# Swapping residues in a minibinder against a GntR family regulator

The target is a GntR family transcriptional regulator from Gallaecimonas, or possibly one domain of it.

Target sequence: MSQAPSIPLYEQLASELVDAVLDGRLEEGSAIPSVRQLAAQQQINPLTVQRALALLADRGIIERRRGQGSTVAQGARQKLLIEQRQQFLEHDWPRIRAQIKRLGLDLHALSSEANGEVDGNTD

Starting binder: SKRSLEEIAESIMKALIKSSPDAEEAFRLGHSFLKLFLRYGLLDREEFRRLYRRALRIIARVEAERRRRR

Modelled complex:
């Protein structure tokens, strides 16, 4: 029996909500689906949902509105973009690129193949 | 021989997970990688969801193996 799942469900849900904000699927000032709606959609305990929302509130990504639950905070998307861009460039991309190179893959060729028509001037 | 883009993405994802020092880093990096491939059209959303779920299972397995080696 696992002592704990390797990645807690509340962290997974928080990650998915961050993605939604970054992708524009949740706009600043818009309402977050209710705890009940998220619990049903994700098939998880409402307390787990509340913990995920508390995490995002602590980070200033969402804020509570009077009698309405939570909304996406003003400036949240820009804050997330800055944070994730820095993390990606400083930590993620070098490691991703190293594995692509180690596996003998050509990222440019992969991008051309996937799109079927990638402008060769993307570099 | 010939491998689908999903299979190639899985290979890279597994390597990133296995080279990470712990589950939290493995998840963050693997997720970042999968989003990159989704953004550039190397994966569609259904493929992304499949690999995301598989990443969680792989991370759990790697963590269980590390725990046994202690």
């Amino acid at each position: 029996m696992s002592q704990a799942p390797s990645i807690p469900l509340y962290e997974q849900l928080a990650s998915e909500l961050v993605d939604a904000v970054l992708d524009g699927r949740l706009e600043e000032g818009s309402a977050i689906p209710s705890v009940r709606q998220l619990a049903a959609q994700q098939q998880i305990n409402p307390l787990t949902v509340q913990r995920a929302l508390a995490l995002l509130a602590d980070r200033g990504i969402i804020e509570r509105r009077r009698g309405q639950g939570s909304t996406v905070a003003q400036g949240a998307r820009q804050k997330l973009l800055i944070e994730q861009r820095q993390q990606f460039l400083e930590h993620d991309w070098p490691r991703i690129r190293a594995q692509i190179k180690r596996l003998g893959l050509d990222l440019h060729a992969l991008s051309s193949e996937a799109n079927g028509e990638v402008d060769g001037n993307t570099d | 021989s010939k491998r689908s883009l999903e299979e190639i993405a899985e290979s890279i994802m597994k390597a990133l997970i296995k080279s990470s020092p712990d589950a939290e880093e493995a998840f963050r990096l693997g997720h970042s990688f999968l989003k990159l491939f989704l953004r550039y059209g190397l994966l569609d959303r259904e493929e992304f969801r499949r690999l995301y779920r598989r990443a969680l299972r792989i991370i759990a397995r790697v963590e269980a193996e590390r725990r046994r080696r202690r």

The structures and binding effects described here are all computed, and none has been measured.

Trial 1. Problem: What happens if the binder changes serine 11 to glutamate, alanine 23 to methionine and phenylalanine 27 to glutamine? Ser11 grazes target Leu103, Ala23 rests on target Ser6, and Phe27 lies against target Ile7 and Ser15. Solution: Predicted affinity falls sharply, with no reliable binding pose, so the starting design remains the parent. Losing the nonpolar ring beside Ile7 is one plausible cause.

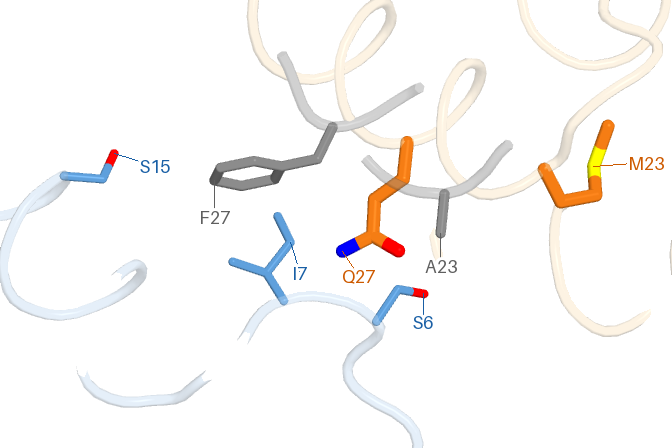
Phenylalanine 27 to glutamine and alanine 23 to methionine, with old side chains gray, new ones orange, and target Ser6, Ile7 and Ser15 blue. Throughout, dashed lines are the polar contacts of just the one model drawn; the discussion ignores those that don't recur across predictions.

Trial 2. Problem: Binder Leu5 contacts target Ala114, Leu16 meets target Ile96 and Gln99, and Phe27 covers target Ile7 and Ser15. How do leucine 5 to valine, leucine 16 to tyrosine and phenylalanine 27 to valine fare? Solution: The variant is expected to be a much weaker binder and cannot be placed with confidence. The valines may be too short to reach their partners, while tyrosine may crowd the space beside Ile96.

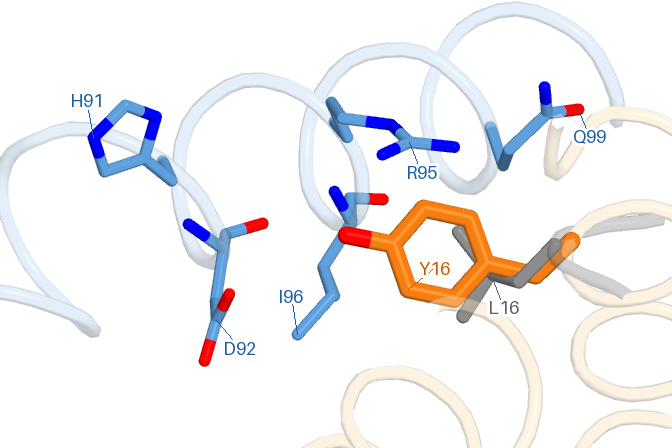
Leucine 16 to tyrosine, overlaid on the parent's pose near target Arg95, Ile96 and Gln99.

Trial 3. Problem: What follows from leucine 29 to lysine, histidine 31 to asparagine and leucine 56 to tyrosine? Binder Leu29 nestles among target Asp92, Arg95 and Ile96, His31 hydrogen-bonds to target Asp19, and Leu56 touches target Ile7 and Gln12. Solution: Predicted affinity drops steeply, and no clear pose emerges. Lysine 29 is a reasonable suspect, since it would put a positive charge beside Arg95 and the nonpolar Ile96.

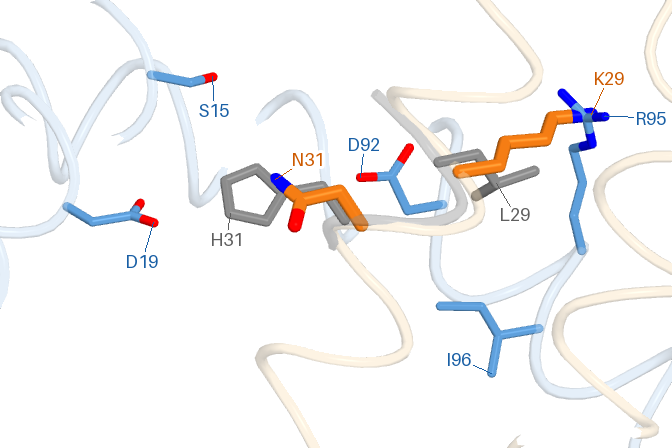
Leucine 29 to lysine and histidine 31 to asparagine, overlaid near target Asp19, Asp92, Arg95 and Ile96.

Trial 4. Problem: Target Arg95 forms a hydrogen bond with binder Ser20 and a salt bridge with binder Glu25. Binder Arg28 sits near that arginine's like charge, touching target Gln87 and pairing with target Asp92. What do serine 20 to alanine, glutamate 25 to methionine and arginine 28 to glutamate do? Solution: A far weaker binder is expected, its placement uncertain. The likely cost is removing these polar links while setting a negative charge against Asp92.

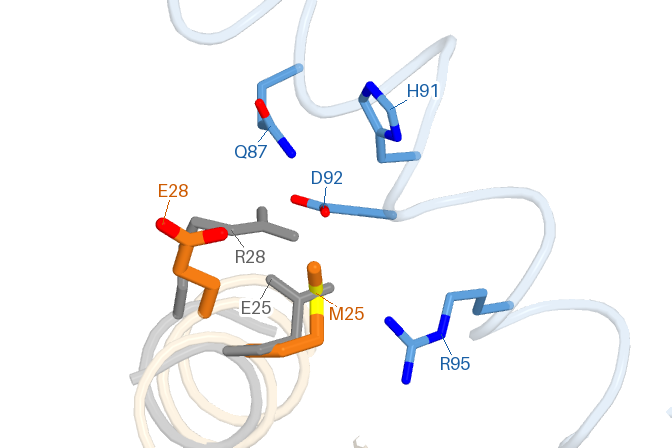
Arginine 28 to glutamate and glutamate 25 to methionine, overlaid near target Gln87, Asp92 and Arg95.

Trial 5. Problem: How does the binder respond to histidine 31 to lysine, phenylalanine 33 to methionine and leucine 42 to isoleucine? His31 hydrogen-bonds to target Asp19, Phe33 leans on target Ile96, and Leu42, in a loop, touches target Leu110 and Ala114. Solution: Predicted affinity rises, and this becomes the parent. Lys31 forms salt bridges with target Glu16 and Asp19 and a hydrogen bond with target Ser15. Met33 keeps the Ile96 contact, while Ile42 meets target Leu110 and Ser111. Binder Phe37 also reaches target Ile100, although binder Ile8 and Ile12 leave target Leu105. Lysine's charge probably suits the acidic patch, but the three swaps share the credit.

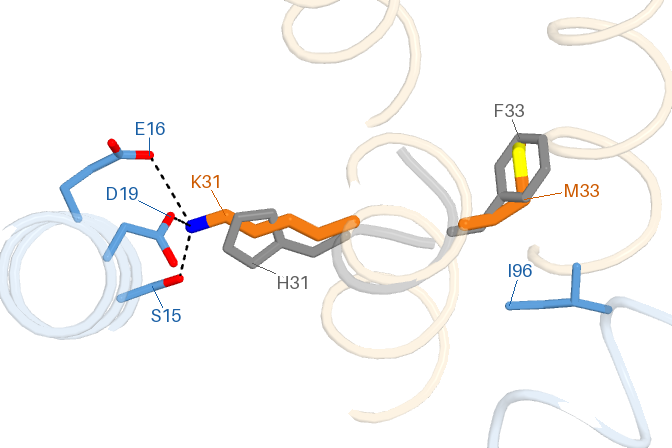
Histidine 31 to lysine and phenylalanine 33 to methionine, with target Ser15, Glu16, Asp19 and Ile96.

Trial 6. Problem: Binder Lys2 and Pro21 have no consistent target contact, and Ser11 only brushes target Leu103. What comes of lysine 2 to arginine, serine 11 to lysine and proline 21 to lysine? Solution: This is expected to be a stronger binder, and all three swaps carry forward into the new parent. Lys11 lies against Leu103, probably using the nonpolar stem of its side chain. Arg2 grazes target Ala114, and Lys21 finds no steady partner. Binder Ser19 takes over from Ser20 in bonding to target Arg95, and binder Ile8 regains target Leu105. These small shifts reveal no single cause.

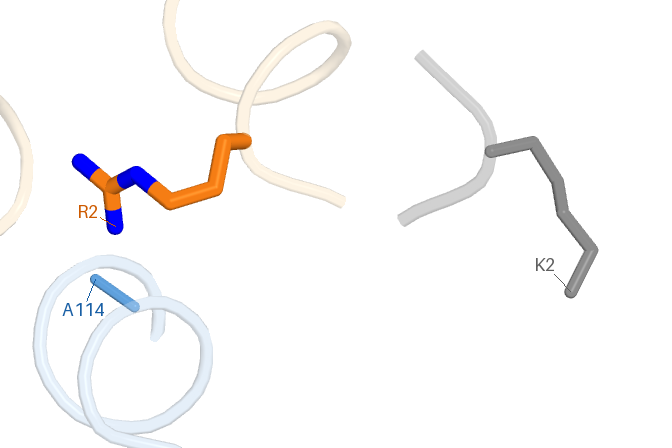
Lysine 2 to arginine near target Ala114, with the earlier binder overlaid on the variant's pose.

Trial 7. Problem: What is the effect of isoleucine 8 to lysine, methionine 33 to lysine and glutamate 63 to arginine? Binder Ile8 sits against target Leu105 and Leu110, Met33 against target Ile96, and Glu63 against target Ser6. Solution: There is a large fall in predicted affinity and no dependable pose. Both lysines would face nonpolar side chains, where burying a charge is probably costly.

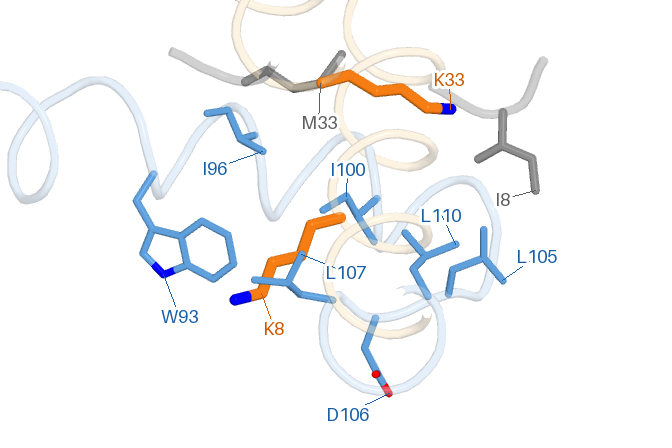
Methionine 33 to lysine and isoleucine 8 to lysine, overlaid near target Ile96, Leu105 and Leu110.

Trial 8. Problem: Binder Ser4 has no steady partner, Ala15 touches target Gln99, and Tyr40 rests on target Leu107 and Ser111, with a backbone hydrogen bond to the latter. What about serine 4 to glycine, alanine 15 to glycine and tyrosine 40 to leucine? Solution: Predicted affinity is about the same, so the parent stays. Gly4 remains free and Gly15 scarcely reaches Gln99. Leu40 keeps Leu107 and makes backbone hydrogen bonds to target Ser111 and Asn115, suggesting that the tyrosine ring is dispensable.

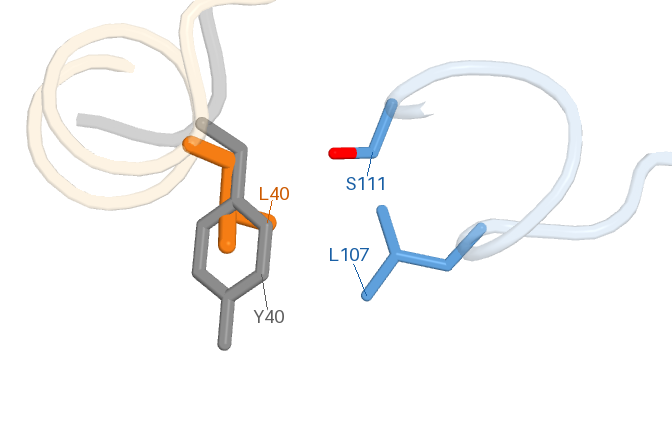
Tyrosine 40 to leucine, beside target Leu107 and Ser111.

Trial 9. Problem: What if alanine 15 to glycine and tyrosine 40 to leucine come with alanine 64 to glutamate? Binder Ala15 meets target Gln99, Tyr40 meets target Leu107 and Ser111, and Ala64 has no regular contact. Solution: Expected binding holds level, and the parent is kept. Gly15 loosens from Gln99, and Glu64 just brushes target Gln3. Leu40 retains Leu107 and the backbone bond to Ser111, which may be all this position needs.

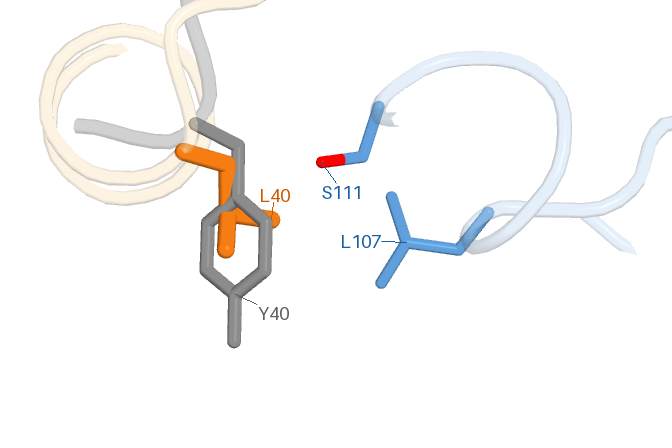
Target Leu107 and Ser111 around the swap of tyrosine 40 to leucine.

Trial 10. Problem: Binder Ser19 hydrogen-bonds to target Arg95, Phe27 spans target Ile7, Gln12 and Ser15, and Leu56 also touches Gln12. Where do serine 19 to valine, phenylalanine 27 to serine and leucine 56 to glutamate lead? Solution: Predicted affinity falls a long way, leaving no trustworthy pose. Valine lacks serine's hydroxyl, and the other swaps probably strip the nonpolar cover from Ile7 and Gln12.

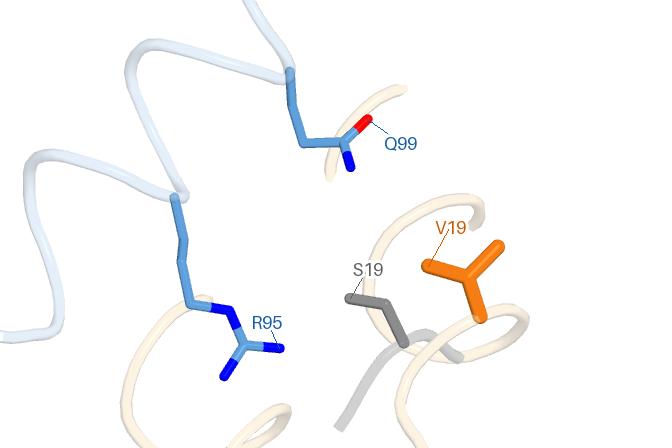
Serine 19 to valine, overlaid on the parent's pose near target Arg95 and Gln99.

Trial 11. Problem: How do isoleucine 8 to tyrosine, leucine 29 to phenylalanine and leucine 56 to lysine turn out? Binder Ile8 contacts target Leu105 and Leu110, Leu29 contacts target Asp92, Arg95 and Ile96, and Leu56 contacts target Gln12. Solution: The design is expected to bind much more weakly, and its position is unresolved. The aromatic rings may be too bulky for spaces that hold isoleucine and leucine.

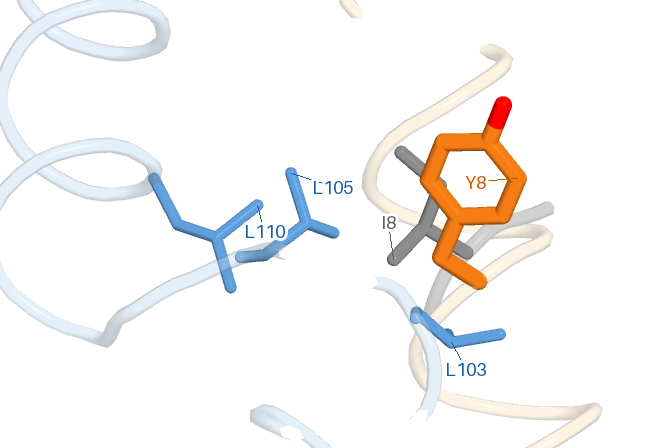
Isoleucine 8 to tyrosine, overlaid near target Leu103, Leu105 and Leu110.

Trial 12. Problem: Binder Phe27 covers target Ile7, Gln12 and Ser15, Leu29 meets target Asp92, Arg95 and Ile96, and Leu56 rests on Gln12. What results from phenylalanine 27 to tyrosine, leucine 29 to phenylalanine and leucine 56 to isoleucine? Solution: Predicted affinity falls sharply, though a pose is still modelled. Tyr27 loses Ser15, Phe29 loses Ile96, and Ile56 hardly reaches Gln12. Binder Ser19 also gives up a hydrogen bond to Arg95. The chemistry changes little, so side-chain shape probably matters here.

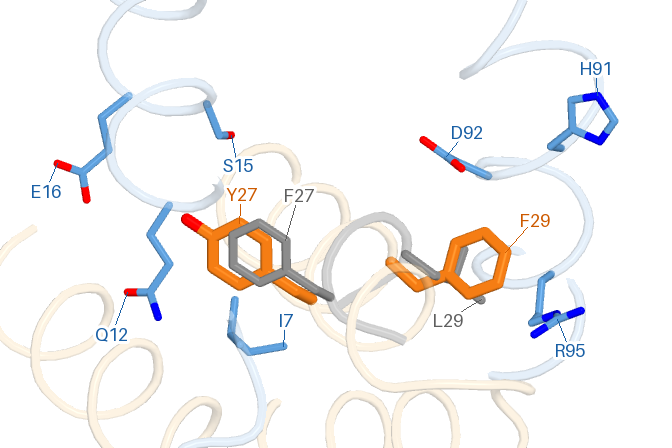
Leucine 29 to phenylalanine and phenylalanine 27 to tyrosine, with target Ile7, Gln12, Ser15, Asp92 and Arg95.

Trial 13. Problem: What happens with isoleucine 12 to valine, tyrosine 40 to leucine and glutamate 46 to proline? Binder Ile12 touches target Ile100 and Leu103, Tyr40 touches target Leu107 and Ser111, and Glu46 has no steady contact. Solution: Predicted affinity barely moves, and the parent stands. Val12 keeps both partners, Leu40 holds Leu107 and the backbone bond to Ser111, and Pro46 stays off the interface. A slightly smaller nonpolar residue seems sufficient at position 12.

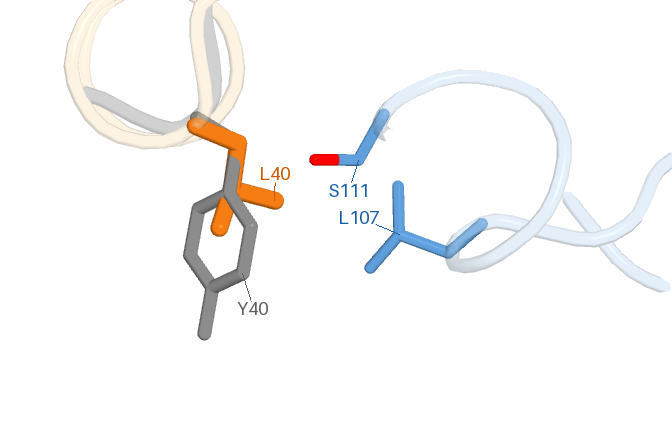
Tyrosine 40 to leucine, shown with target Leu107 and Ser111.

Trial 14. Problem: Binder Ser20 grazes target Arg95, Met33 lies on target Ile96, and Leu36 fits against target Phe88, Trp93 and Leu107. How do serine 20 to lysine, methionine 33 to isoleucine and leucine 36 to methionine fare? Solution: A much weaker binder is predicted, with no convincing pose. Isoleucine branches near the backbone and methionine is unbranched, so either may fit its new site poorly. Lys20 could also repel Arg95.

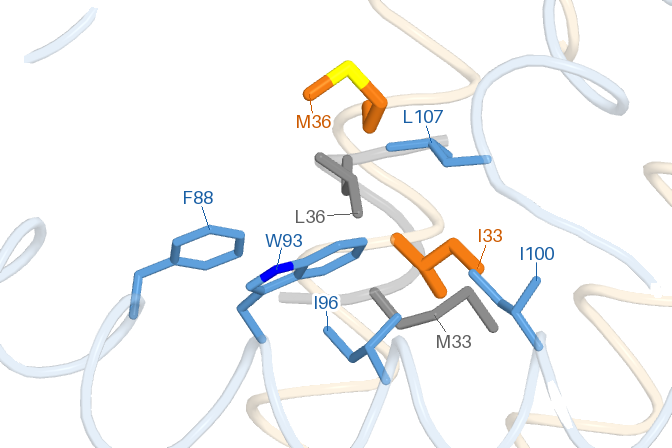
Leucine 36 to methionine and methionine 33 to isoleucine, overlaid near target Phe88, Trp93, Ile96 and Leu107.

Trial 15. Problem: What do glutamate 25 to aspartate, isoleucine 42 to leucine and tyrosine 52 to tryptophan bring? Binder Glu25 pairs with target Arg95, Ile42 touches target Leu110 and Ser111, and Tyr52 skims target Glu16. Solution: Expected affinity is essentially unchanged, and the swaps are not kept. Leu42 holds Leu110, Trp52 has no steady partner, and binder Ser19 loses its bonds to Arg95. Asp25 preserves the salt bridge, suggesting that charge matters more than length there.

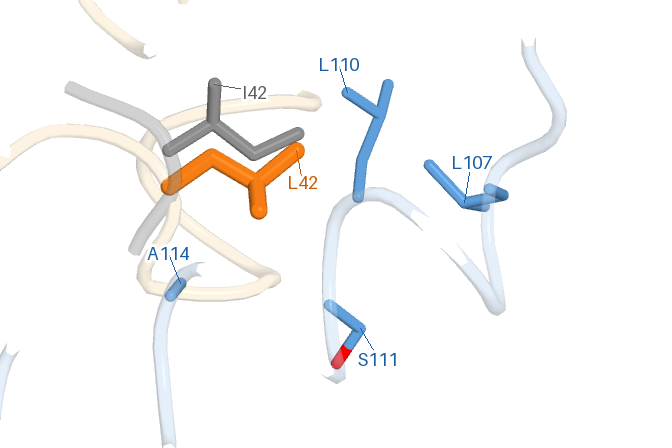
Isoleucine 42 to leucine, with target Leu107, Leu110, Ser111 and Ala114.

Trial 16. Problem: Along the binder's first helix, Ile8 meets target Leu105 and Leu110, Lys11 meets target Leu103, and Ala15 meets target Gln99. What follows from isoleucine 8 to alanine, lysine 11 to alanine and alanine 15 to glycine? Solution: Predicted affinity stays about level, leaving the parent in place. All three smaller residues only graze the target. Binder Leu5 gains target Leu110 and binder Ile12 gains Gln99, so neighbors may be compensating.

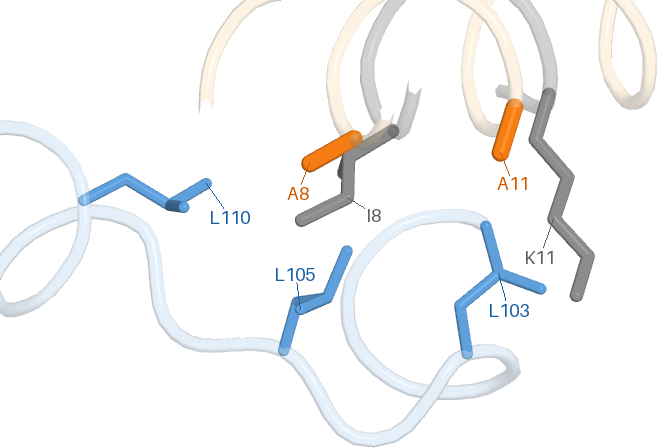
Isoleucine 8 to alanine and lysine 11 to alanine, with target Leu103, Leu105 and Leu110.

Trial 17. Problem: What about leucine 5 to tryptophan, lysine 31 to histidine and alanine 64 to asparagine? Binder Leu5 touches target Glu113 and Ala114, Lys31 hydrogen-bonds to target Ser15 and pairs with target Asp19, and Ala64 has no steady contact. Solution: Predicted affinity falls heavily. Trp5 keeps only Glu113, His31 offers just a hydrogen bond to Asp19, and Asn64 brushes target Gln3. Losing the salt bridge is a likely cause, consistent with trial 5, though the bulky tryptophan may contribute.

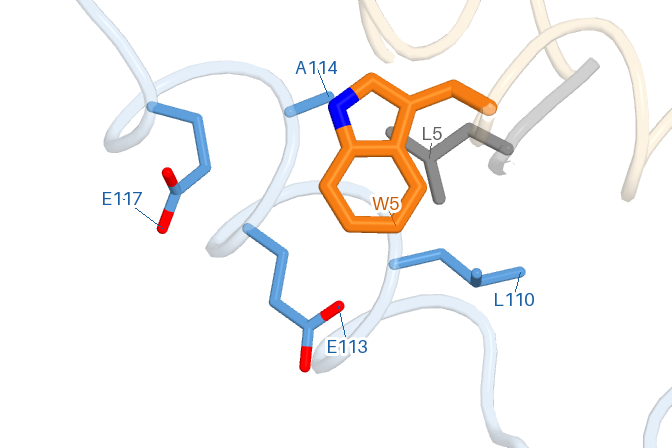
Leucine 5 to tryptophan, with target Leu110, Glu113, Ala114 and Glu117.

Trial 18. Problem: Binder Ile12 rests on target Ile100 and Leu103, Phe37 sits among target Ile100, Leu107 and Leu110, and Ile59 skims target Ser6 and Ile7. What comes of isoleucine 12 to lysine, phenylalanine 37 to tyrosine and isoleucine 59 to valine? Solution: The variant is expected to be a far weaker binder and has no reliable pose. A new charge and a new hydroxyl probably sit badly in the nonpolar patch around Ile100.

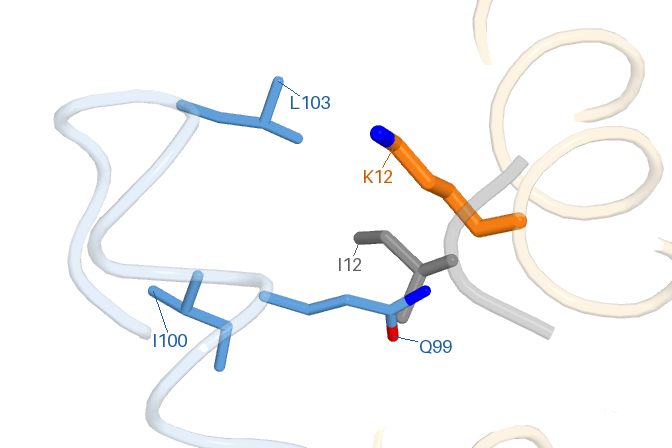
Isoleucine 12 to lysine, overlaid near target Gln99, Ile100 and Leu103.

Trial 19. Problem: How does the binder take serine 20 to glycine, lysine 31 to tyrosine and leucine 36 to phenylalanine? Ser20 brushes target Arg95, Lys31 bonds to target Ser15 and Asp19, and Leu36 contacts target Phe88, Trp93 and Leu107. Solution: Predicted affinity drops greatly, and no pose can be trusted. Tyrosine cannot replace the salt bridge, and phenylalanine may crowd the target's aromatic rings.

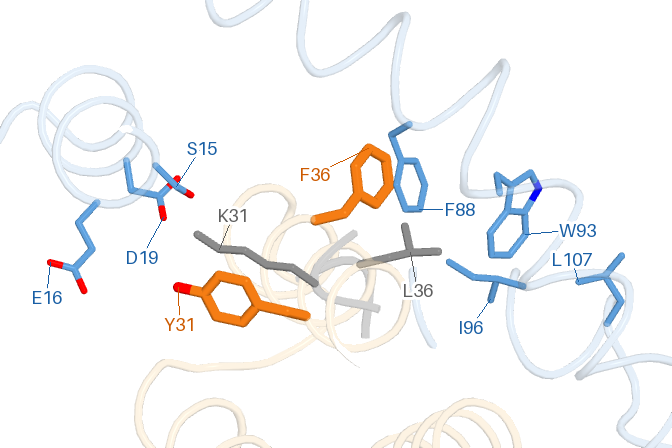
Leucine 36 to phenylalanine and lysine 31 to tyrosine, overlaid near target Ser15, Asp19, Phe88 and Trp93.

The best design by predicted affinity comes from trial 6. It combines lysine 2 to arginine, serine 11 to lysine and proline 21 to lysine with the swaps from trial 5: histidine 31 to lysine, phenylalanine 33 to methionine and leucine 42 to isoleucine.

Final binder: SRRSLEEIAEKIMKALIKSSKDAEEAFRLGKSMLKLFLRYGILDREEFRRLYRRALRIIARVEAERRRRR

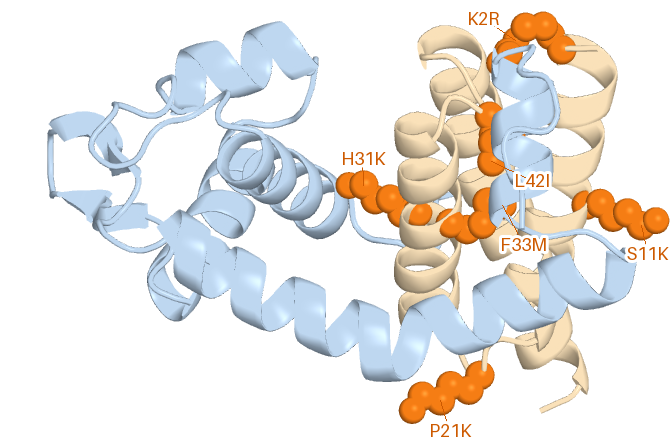
The final complex, with the target pale blue, the binder pale orange, and side chains that differ from the start as orange spheres.

What does this target want from a binder? The predictions favor a nonpolar face, made of binder Ile12, Leu16, Leu29, Met33, Leu36 and Phe37, against target Phe88, Trp93, Ile96, Ile100 and the leucines that follow. At a second patch, they favor binder Phe27 over target Ile7, Gln12 and Ser15, with binder Leu56 alongside. They also favor complementary charges: lysines at binder positions 31 and 35 facing target Asp19, and glutamate or aspartate at binder position 25 facing target Arg95.

Predicted affinity tolerates smaller residues at binder positions 8, 11, 12 and 15, and leucine at 40 or 42. It falls in designs with lysine at 8, 12, 29 or 33, with aromatic rings at 5, 8, 16, 29 or 36, or with any tested replacement for Phe27 or Leu56. Because the swaps come in groups, these preferences are inferences, but together they suggest keeping charge out of the nonpolar face and preserving its shape.